# Walking a nanobody across the surface of a bacterial thioesterase

The target is a thioesterase from Gammaproteobacteria, an enzyme of the family that cleaves thioester bonds; the sequence shown may be only one domain of it. The binder is a nanobody, a single antibody domain that meets its target mainly through three loops, CDR1, CDR2 and CDR3. Every structure and outcome below is computed by a model, not measured, so treat each effect as likely but unverified.

Target sequence: MENLLQDFPVVTEIPVAWGEMDALQHVNNVVYFRYFETARIDYFRHIQLMEDIAITQIGPVLSETQCRYKIPVTFPDTLLVGSRVSDVQADRFSMEYQVVSKKLGKVTTTGSATVVMFDFKNGTKAKLSERILDAIQTLQDLPS

Starting nanobody: EVQLVESGGGLVQAGGSLRLSCVASGIDDSIAFMAWYRQPPGNERDWVATIDPEGTYYADSVKGRFTVSRDNAKNTLYLQMNSLEPEDTATYYCWDENNDIWGQGTLVTVSS

Predicted complex (target, then binder):
């Protein structure tokens, strides 16, 4: 199970809630984007991005998200959501997600997002700071 | 070719409401990262609101009065403007980040 997420520096544990089931008794497809959001915020806490946003008012806006559903998830279950950063550019980066079901012992879902840094004070795109770039690199270089 | 066309501007009295629309054409995909800006007469263009797949964001001057939303089936971005003030008088533009394109604008005039 841990090998399924070995390339993911942040792993977020999310219990499946009964109310997330649709009429077919599977986690509703839209709910997976909320799991990705939870994992993304967890990643951002590891690089202390939330503290930077509070000071600079420069924070993330999503320009694209995707989800690929492989195996339906059903209640009860606990999900391990791995997150990592790739394709770092001046004002944006990609995030990749991999969802592992503890019940099934398998990858059930993958996803991605493009995160664009936005200056909410001035209403313009903004460059990633050197501190954030260094924090991403440091986190991504840690052994899993 | 991707085009953005704003509509819904006009003359409204202070305290009134208006809904602007921005129709995106030439796009098969749903609207993702889009924003509203406004340019008051004789002034620079100011950011108003942004929408992405997970949330909405507002300039302090409009927070609580304006609401951005979208209808993906119609490829249309909306700006609901409530409690309008004369300072809201401007040409309103929508912007699509992915294509870096702007609409031609729609004029909103708020009279006292």
């Amino acid at each position: 199970m841990e090998n399924l997420l070995q390339d993911f520096p942040v792993v977020t544990e999310i219990p499946v809630a009964w109310g997330e089931m649709d009429a077919l008794q599977h986690v509703n497809n839209v709910v997976y984007f909320r799991y990705f959001e939870t994992a993304r915020i967890d990643y951002f806490r590891h690089i202390q991005l939330m503290e930077d946003i509070a000071i600079t008012q420069i924070g993330p806006v999503l320009s694209e998200t995707q989800c690929r559903y492989k195996i339906p998830v059903t209640f009860p279950d606990t999900l391990l959501v791995g997150s990592r950063v790739s394709d770092v550019q001046a004002d944006r980066f990609s995030m990749e997600y991999q969802v592992v079901s503890k019940k099934l012992g398998k990858v059930t879902t993958t996803g991605s997002a493009t995160v664009v840094m936005f200056d909410f004070k001035n209403g313009t795109k903004a460059k990633l700071s050197e501190r954030i770039l260094d924090a991403i690199q440091t986190l991504q270089d840690l052994p899993s | 070719e991707v085009q953005l066309v704003e509509s819904g501007g006009g003359l409204v009295q202070a305290g009134g409401s208006l809904r602007l629309s921005c129709v995106a054409s030439g796009i098969d995909d749903s609207i993702a990262f889009m924003a509203w800006y406004r340019q008051p007469p004789g002034n620079e263009r100011d950011w108003v609101a942004t929408i992405d797949p997970e949330g909405t964001y507002y300039a302090d001057s409009v927070k609580g009065r304006f609401t951005v939303s979208r209808d993906n089936a119609k490829n249309t971005l909306y700006l609901q403007m409530n409690s309008l003030e004369p300072e809201d008088t401007a040409t309103y533009y929508c912007w699509d980040e992915n294509n870096d394109i702007w609409g031609q604008g729609t004029l909103v005039t708020v009279s006292s």

Residues are numbered sequentially along each chain, not by an antibody scheme. In the starting pose, the nanobody's CDR1 places A32 against target S63 and F33 against target V61, S63, V116 and F118. In CDR2, D52 and P53 lie along the target strand around L62, E54 pairs with target R40, and Y57 rests on target F120. In CDR3, W95 packs against target K125, while E97 forms salt bridges with target R92 and K125. Two framework residues also take part: W47 packs on target F118, F120 and G123, and the side chain of Y37 hydrogen-bonds to the backbone of G123.

Each variant below is built on the best design so far, called the template, and compared with it.

**Variant 1.** The first replacement is E54N, in CDR2. In the template, E54 forms a salt bridge with target R40 and packs on E37 and L62, although its negative charge sits close to the like charge of E37. The variant ranks far worse, and the template stays. The model gives no trustworthy placement, so no new contacts can be read. Asparagine is neutral, so loss of the charge pairing with R40 is a plausible cause.

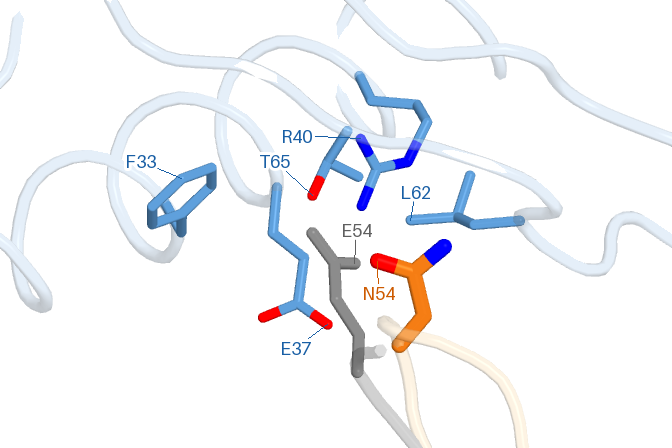
E54N laid onto the template's pose, with target residues F33, E37, R40, L62 and T65; the old side chain is gray, the new one orange and the target blue. These views use one predicted model apiece and draw its polar contacts as dashes; the text goes by what most predictions agree on, which may be fewer bonds.

**Variant 2.** Next door in CDR2, P53M replaces a compact, rigid proline that packs on target L62 and T65. Methionine is longer and more flexible. The variant is predicted to bind much more weakly, so the template is unchanged. Its pose is too uncertain to show what methionine touches; the change in shape and flexibility may be what disturbs this part of the loop.

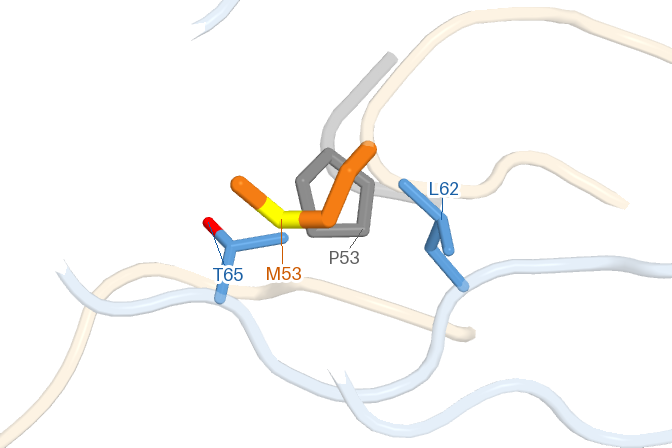
P53M beside target residues L62 and T65.

**Variant 3.** D52Y swaps a small, charged CDR2 residue for a large aromatic one. The D52 side chain hydrogen-bonds to the backbone of target L62 and packs on V61 and L62. This replacement is predicted to be strongly harmful and is not kept. The model cannot place the variant with confidence. Tyrosine is much bulkier than aspartate and lacks its charge, and either difference could matter.

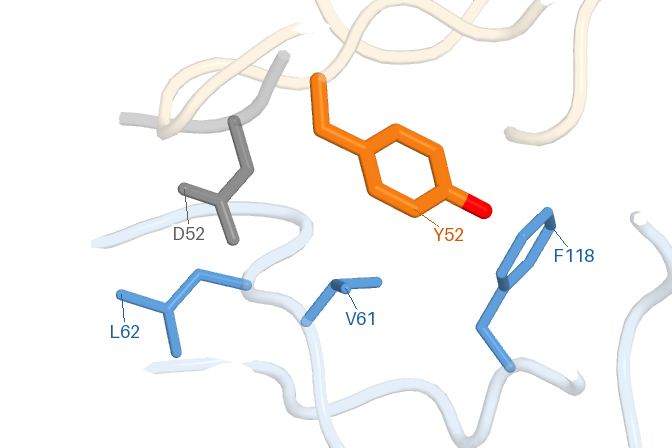
D52Y beside target residues V61, L62 and F118.

**Variant 4.** F33T moves to CDR1, where F33 covers a greasy patch of the target, packing on V61, S63, V116 and F118. Threonine is smaller and more polar. The variant ranks far worse than the template, which carries on as before. No reliable pose emerges, but threonine probably offers too little nonpolar surface to cover that patch.

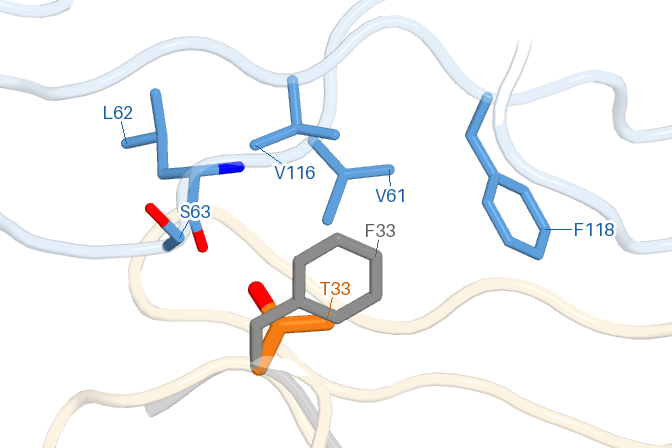
F33T laid onto the template's pose, with target residues V61, L62, S63, V116 and F118.

**Variant 5.** T50Y alters a CDR2 residue at the edge of the same patch. T50 makes only slight contact with target V61 and F118, and tyrosine brings a far larger side chain. The variant is predicted to bind much more weakly, and the template stands. With no dependable pose, the contacts cannot explain the result; tyrosine's size is one possible culprit.

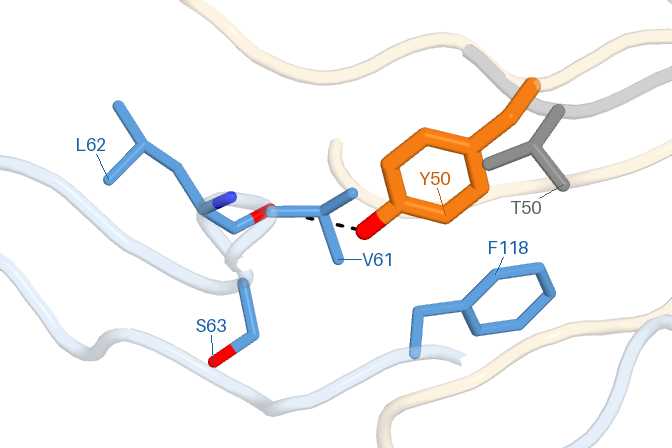
T50Y beside target residues V61, L62, S63 and F118.

**Variant 6.** P53I returns to the proline that packs on target L62 and T65, this time offering a branched, nonpolar side chain. It is predicted to be strongly harmful, and proline remains in the template. Again the model finds no placement it trusts. Isoleucine and methionine are both nonpolar, so greasiness alone does not seem to replace what proline supplies, perhaps its rigidity.

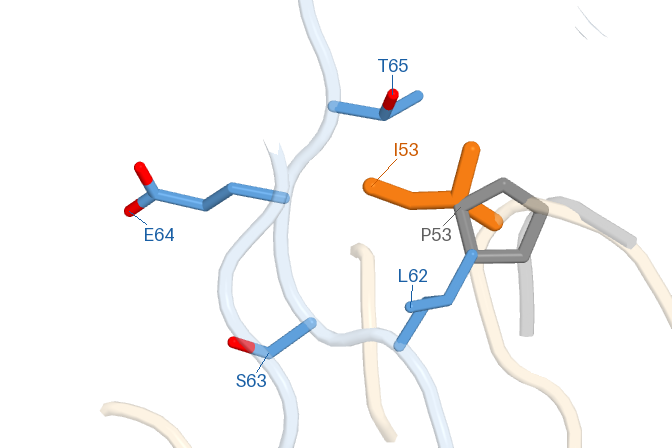
P53I beside target residues L62, S63, E64 and T65.

**Variant 7.** E54Y tests an aromatic residue in place of the glutamate that bridges to target R40 and packs on E37 and L62. The variant ranks far worse and is set aside. Its binding pose remains unresolved, so any new contacts are unknown. Like asparagine, tyrosine cannot supply the negative charge that faces R40, which is the likeliest common thread.

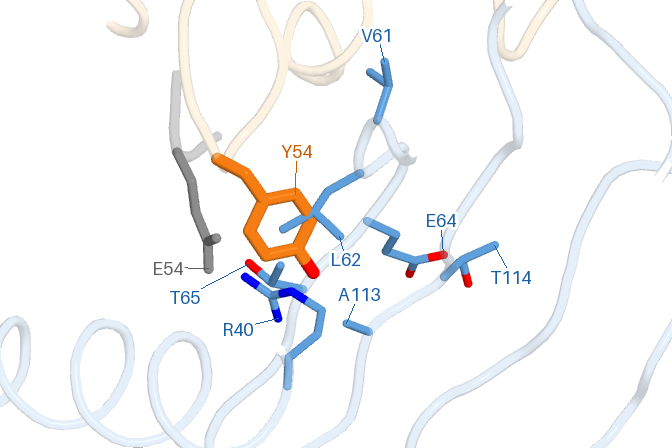
E54Y laid onto the template's pose, with target residues R40, V61, L62, E64, T65, A113 and T114.

**Variant 8.** A32G trims a CDR1 side chain down to a hydrogen atom. In the template, A32 packs on target S63. The variant ranks better, and A32G is carried forward into a new template. G32 now makes only a faint contact with S63, so the listed contacts do not explain the gain. Glycine's small size may ease the fit here, but that is a guess.

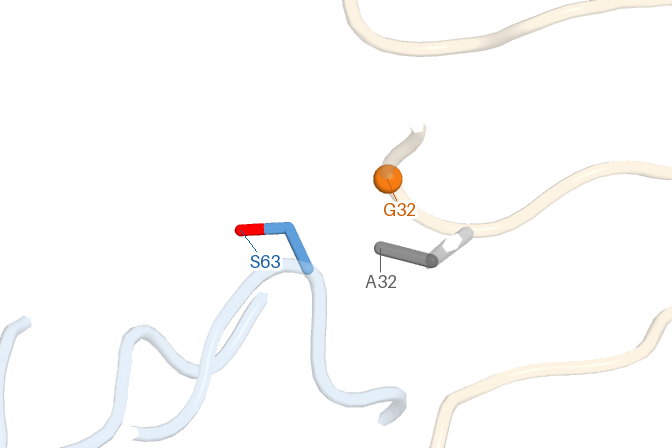
A32G beside target residue S63.

**Variant 9.** F33L, made on the template that now carries G32, exchanges an aromatic side chain for a smaller nonpolar one. F33 packs on target V61, S63, V116 and F118. The replacement is predicted to be helpful, so L33 joins G32 in the template. L33 keeps V61, S63 and V116 but gives up F118, while the binder's Y57 gains packing on V61. Leucine is still greasy enough for the patch, which may be why it is tolerated; the contacts do not clearly show why it does better.

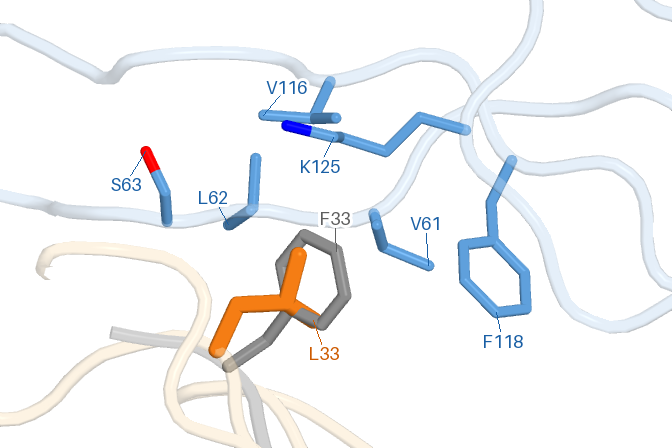
F33L beside target residues V61, L62, S63, V116, F118 and K125.

**Variant 10.** G32E puts a long, negatively charged side chain at the CDR1 position where glycine lightly touches target L62 and S63. The variant is predicted to bind much more weakly, and G32 stays. The model offers no settled pose. Glutamate adds both bulk and charge at a spot occupied by the smallest residue, and either may be responsible.

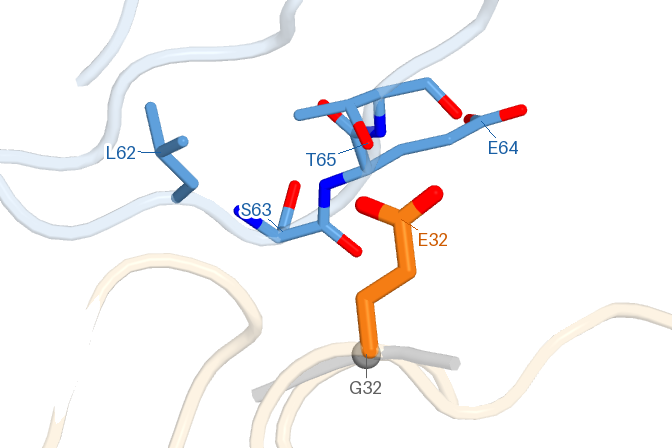
G32E laid onto the template's pose, with target residues L62, S63, E64 and T65.

**Variant 11.** Y57L, in CDR2, replaces an aromatic residue that packs on target V61 and F120 with a nonpolar one that has no ring. It ranks far worse than the template, which keeps Y57. Where leucine would sit remains unclear in the model. Since leucine is itself greasy, the loss suggests that the aromatic ring, or its larger size, matters against F120.

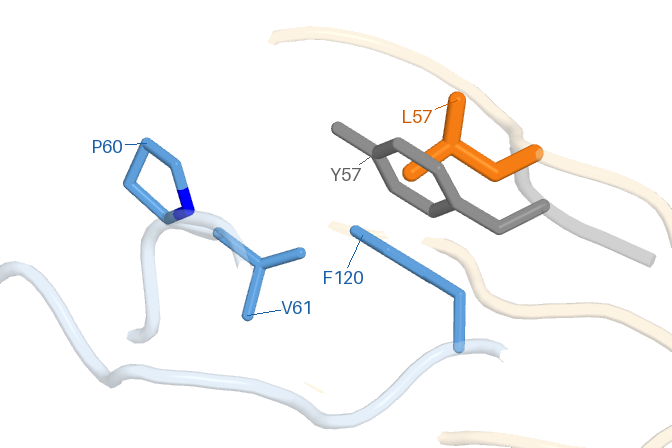
Y57L beside target residues P60, V61 and F120.

**Variant 12.** E54Y is tried again, now on the template with G32 and L33. Here E54 still bridges to target R40 and packs on L62, with E37's like charge nearby. The outcome is the same as on the earlier template: far worse, and not kept. This time a pose can be read. Y54 packs on target F33, E37, R40 and L62, and its side chain hydrogen-bonds to the backbone of F33. More contacts evidently do not make up for the lost salt bridge, which remains the probable reason.

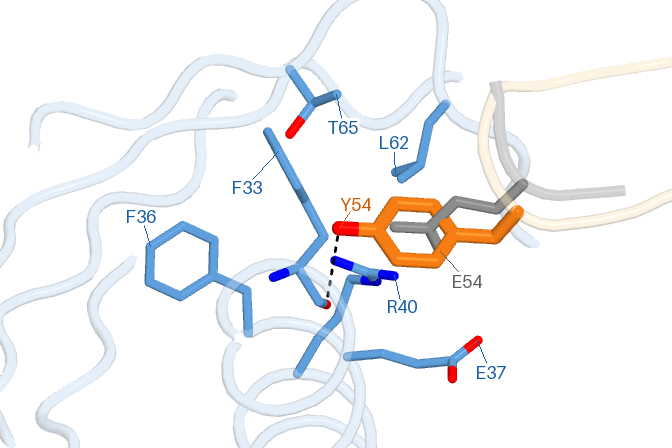
E54Y beside target residues F33, F36, E37, R40, L62 and T65.

**Variant 13.** D52A cuts the CDR2 aspartate back to a small nonpolar stub. D52 packs on target V61 and L62, and its side chain hydrogen-bonds to the backbone of L62. The replacement is predicted to be strongly harmful, and D52 stays in the template. The model reaches no firm pose. Alanine cannot make a side-chain hydrogen bond, so losing that link to L62 is a reasonable explanation.

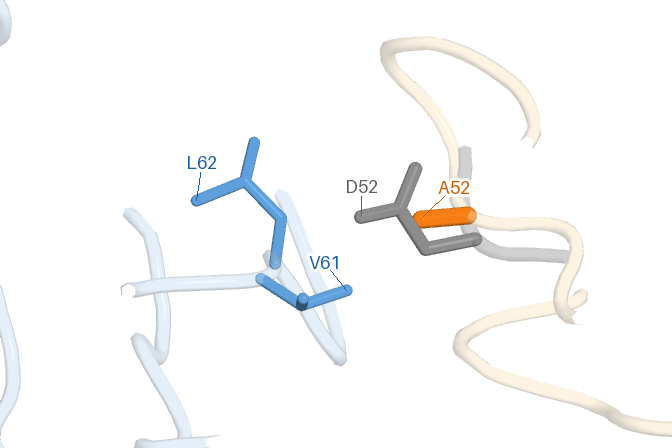
D52A beside target residues V61 and L62.

**Variant 14.** E54L places a nonpolar side chain where the glutamate bridges to target R40 and packs on L62, near E37. The variant ranks far worse, leaving E54 in place. L54 retains the packing on L62 but has no salt bridge. Because the greasy contact survives while the predicted binding falls sharply, the charge pairing with R40 again looks like the missing piece.

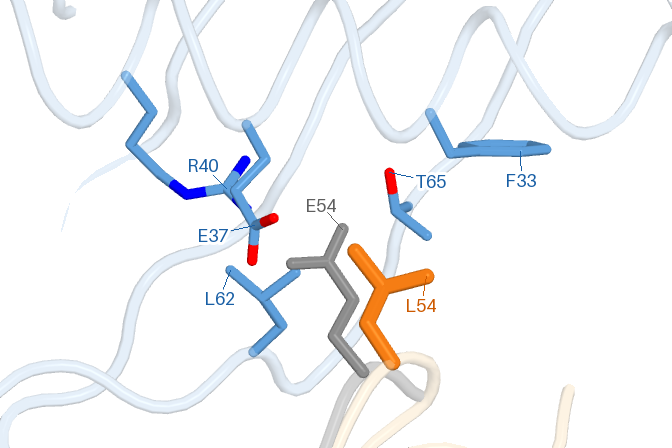
E54L beside target residues F33, E37, R40, L62 and T65.

**Variant 15.** Y57Q exchanges the CDR2 tyrosine, which packs on target V61 and F120, for a polar residue without a ring. It is predicted to bind much more weakly, and the template keeps tyrosine. Q57 still packs on F120 but loses V61, and the binder's L33 loses its contact with V116. Glutamine probably makes a poorer partner for this nonpolar, aromatic surface.

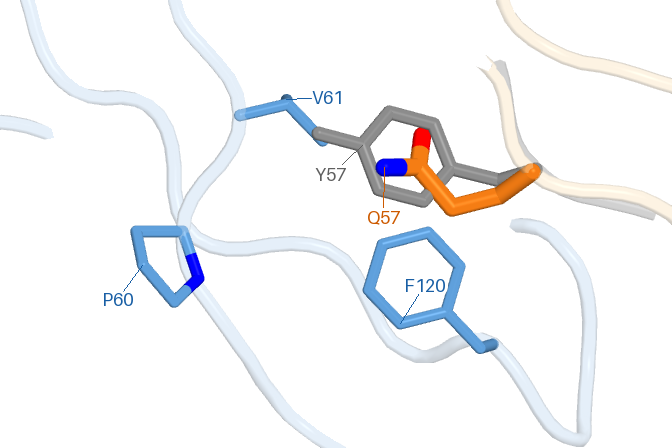
Y57Q beside target residues P60, V61 and F120.

**Variant 16.** T50L gives CDR2 a medium-sized nonpolar residue in place of a threonine that only grazes target F118. The variant ranks better, so the template now carries G32, L33 and L50. L50 packs on both V61 and F118. Replacing a polar side chain with a greasy one beside two nonpolar target residues likely accounts for the gain.

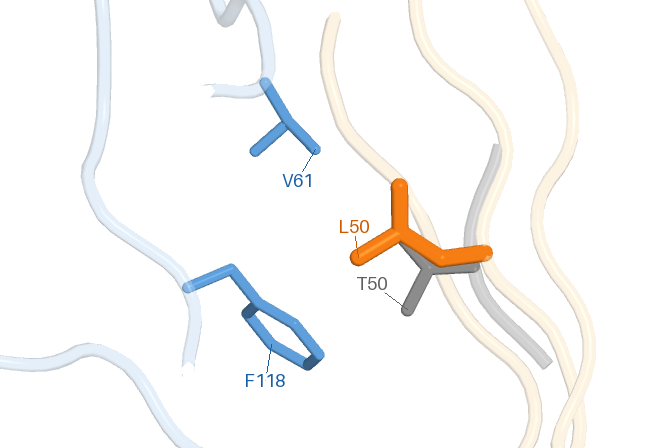
T50L beside target residues V61 and F118.

**Variant 17.** E97V, in CDR3, removes a negative charge. E97 forms salt bridges with target R92 and K125 and also packs on K125. The variant ranks worse, and E97 is retained. V97 still packs on K125, and its backbone hydrogen-bonds to that residue. Elsewhere in the binder, N98 gains packing on S63 and a hydrogen bond to R92, while W47's side chain hydrogen-bonds to the backbone of F120 but loses its packing on F118. These gains apparently do not offset the two lost salt bridges.

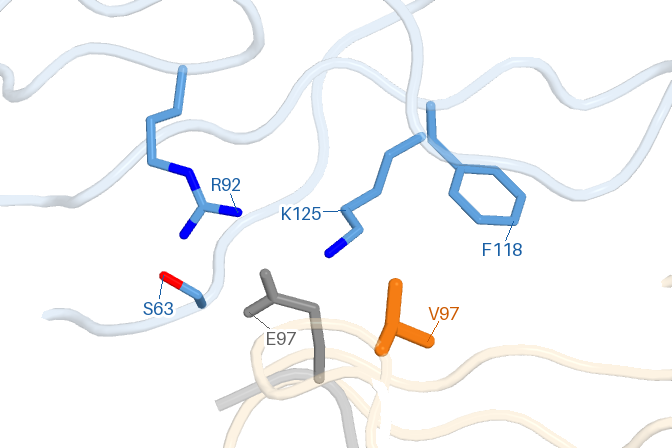
E97V beside target residues S63, R92, F118 and K125.

**Variant 18.** E97I makes a similar exchange with a slightly larger nonpolar side chain, again replacing the glutamate that bridges to target R92 and K125. This one ranks far worse, and the template stands. I97 packs on K125, and the side chain of W47 gains a hydrogen bond to the backbone of F120. Losing the negative charge beside two positive residues is the likely problem; why isoleucine fares worse than valine is less clear.

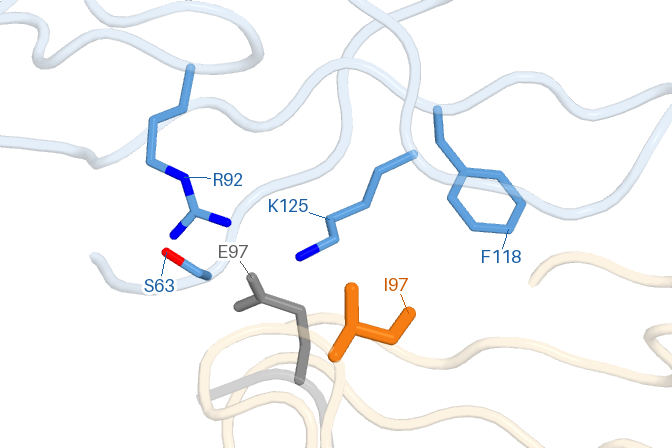
E97I beside target residues S63, R92, F118 and K125.

The best design overall is therefore the template with A32G/F33L/T50L. It ranks far better than the starting nanobody, and the model is confident of its predicted interface.

Final nanobody: EVQLVESGGGLVQAGGSLRLSCVASGIDDSIGLMAWYRQPPGNERDWVALIDPEGTYYADSVKGRFTVSRDNAKNTLYLQMNSLEPEDTATYYCWDENNDIWGQGTLVTVSS

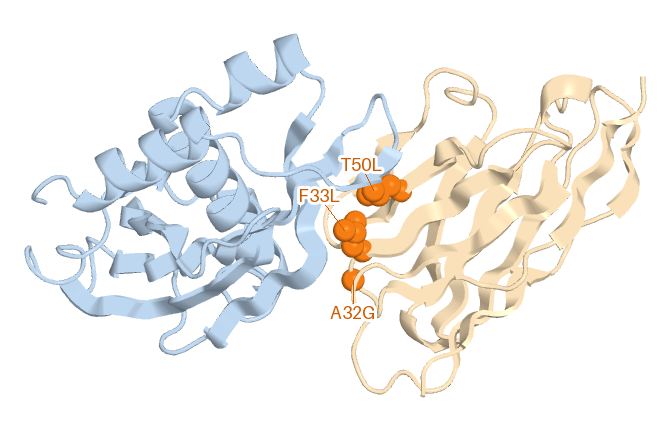
The whole final complex, with the target pale blue, the binder pale orange and the side chains that differ from the start shown as orange spheres.

**What this target wants from a binder**

The predictions favor a nonpolar center flanked by well-placed negative charges. At the center, target V61, V116 and F118 favor greasy side chains of moderate size: leucine does well at binder positions 33 and 50. Threonine at 33 and tyrosine at 50 do poorly, though both were tried on an earlier template, so those comparisons are not perfectly clean. Y57 appears to need its aromatic ring against V61 and F120, since neither leucine nor glutamine replaces it.

At the charged edges, E54 faces target R40, and E97 faces R92 and K125. Every neutral replacement tried at either position is predicted to be harmful, even when packing survives or grows. The predictions therefore advise against trading these salt bridges for extra contacts.

Along the strand around L62, D52 is best kept for its hydrogen bond to the backbone, and P53 for a shape that methionine and isoleucine do not reproduce. Position 32 favors glycine over alanine, and a large charged residue there is best avoided. Y37, W47 and W95 also touch the target, but they were never varied, so their importance remains an open question.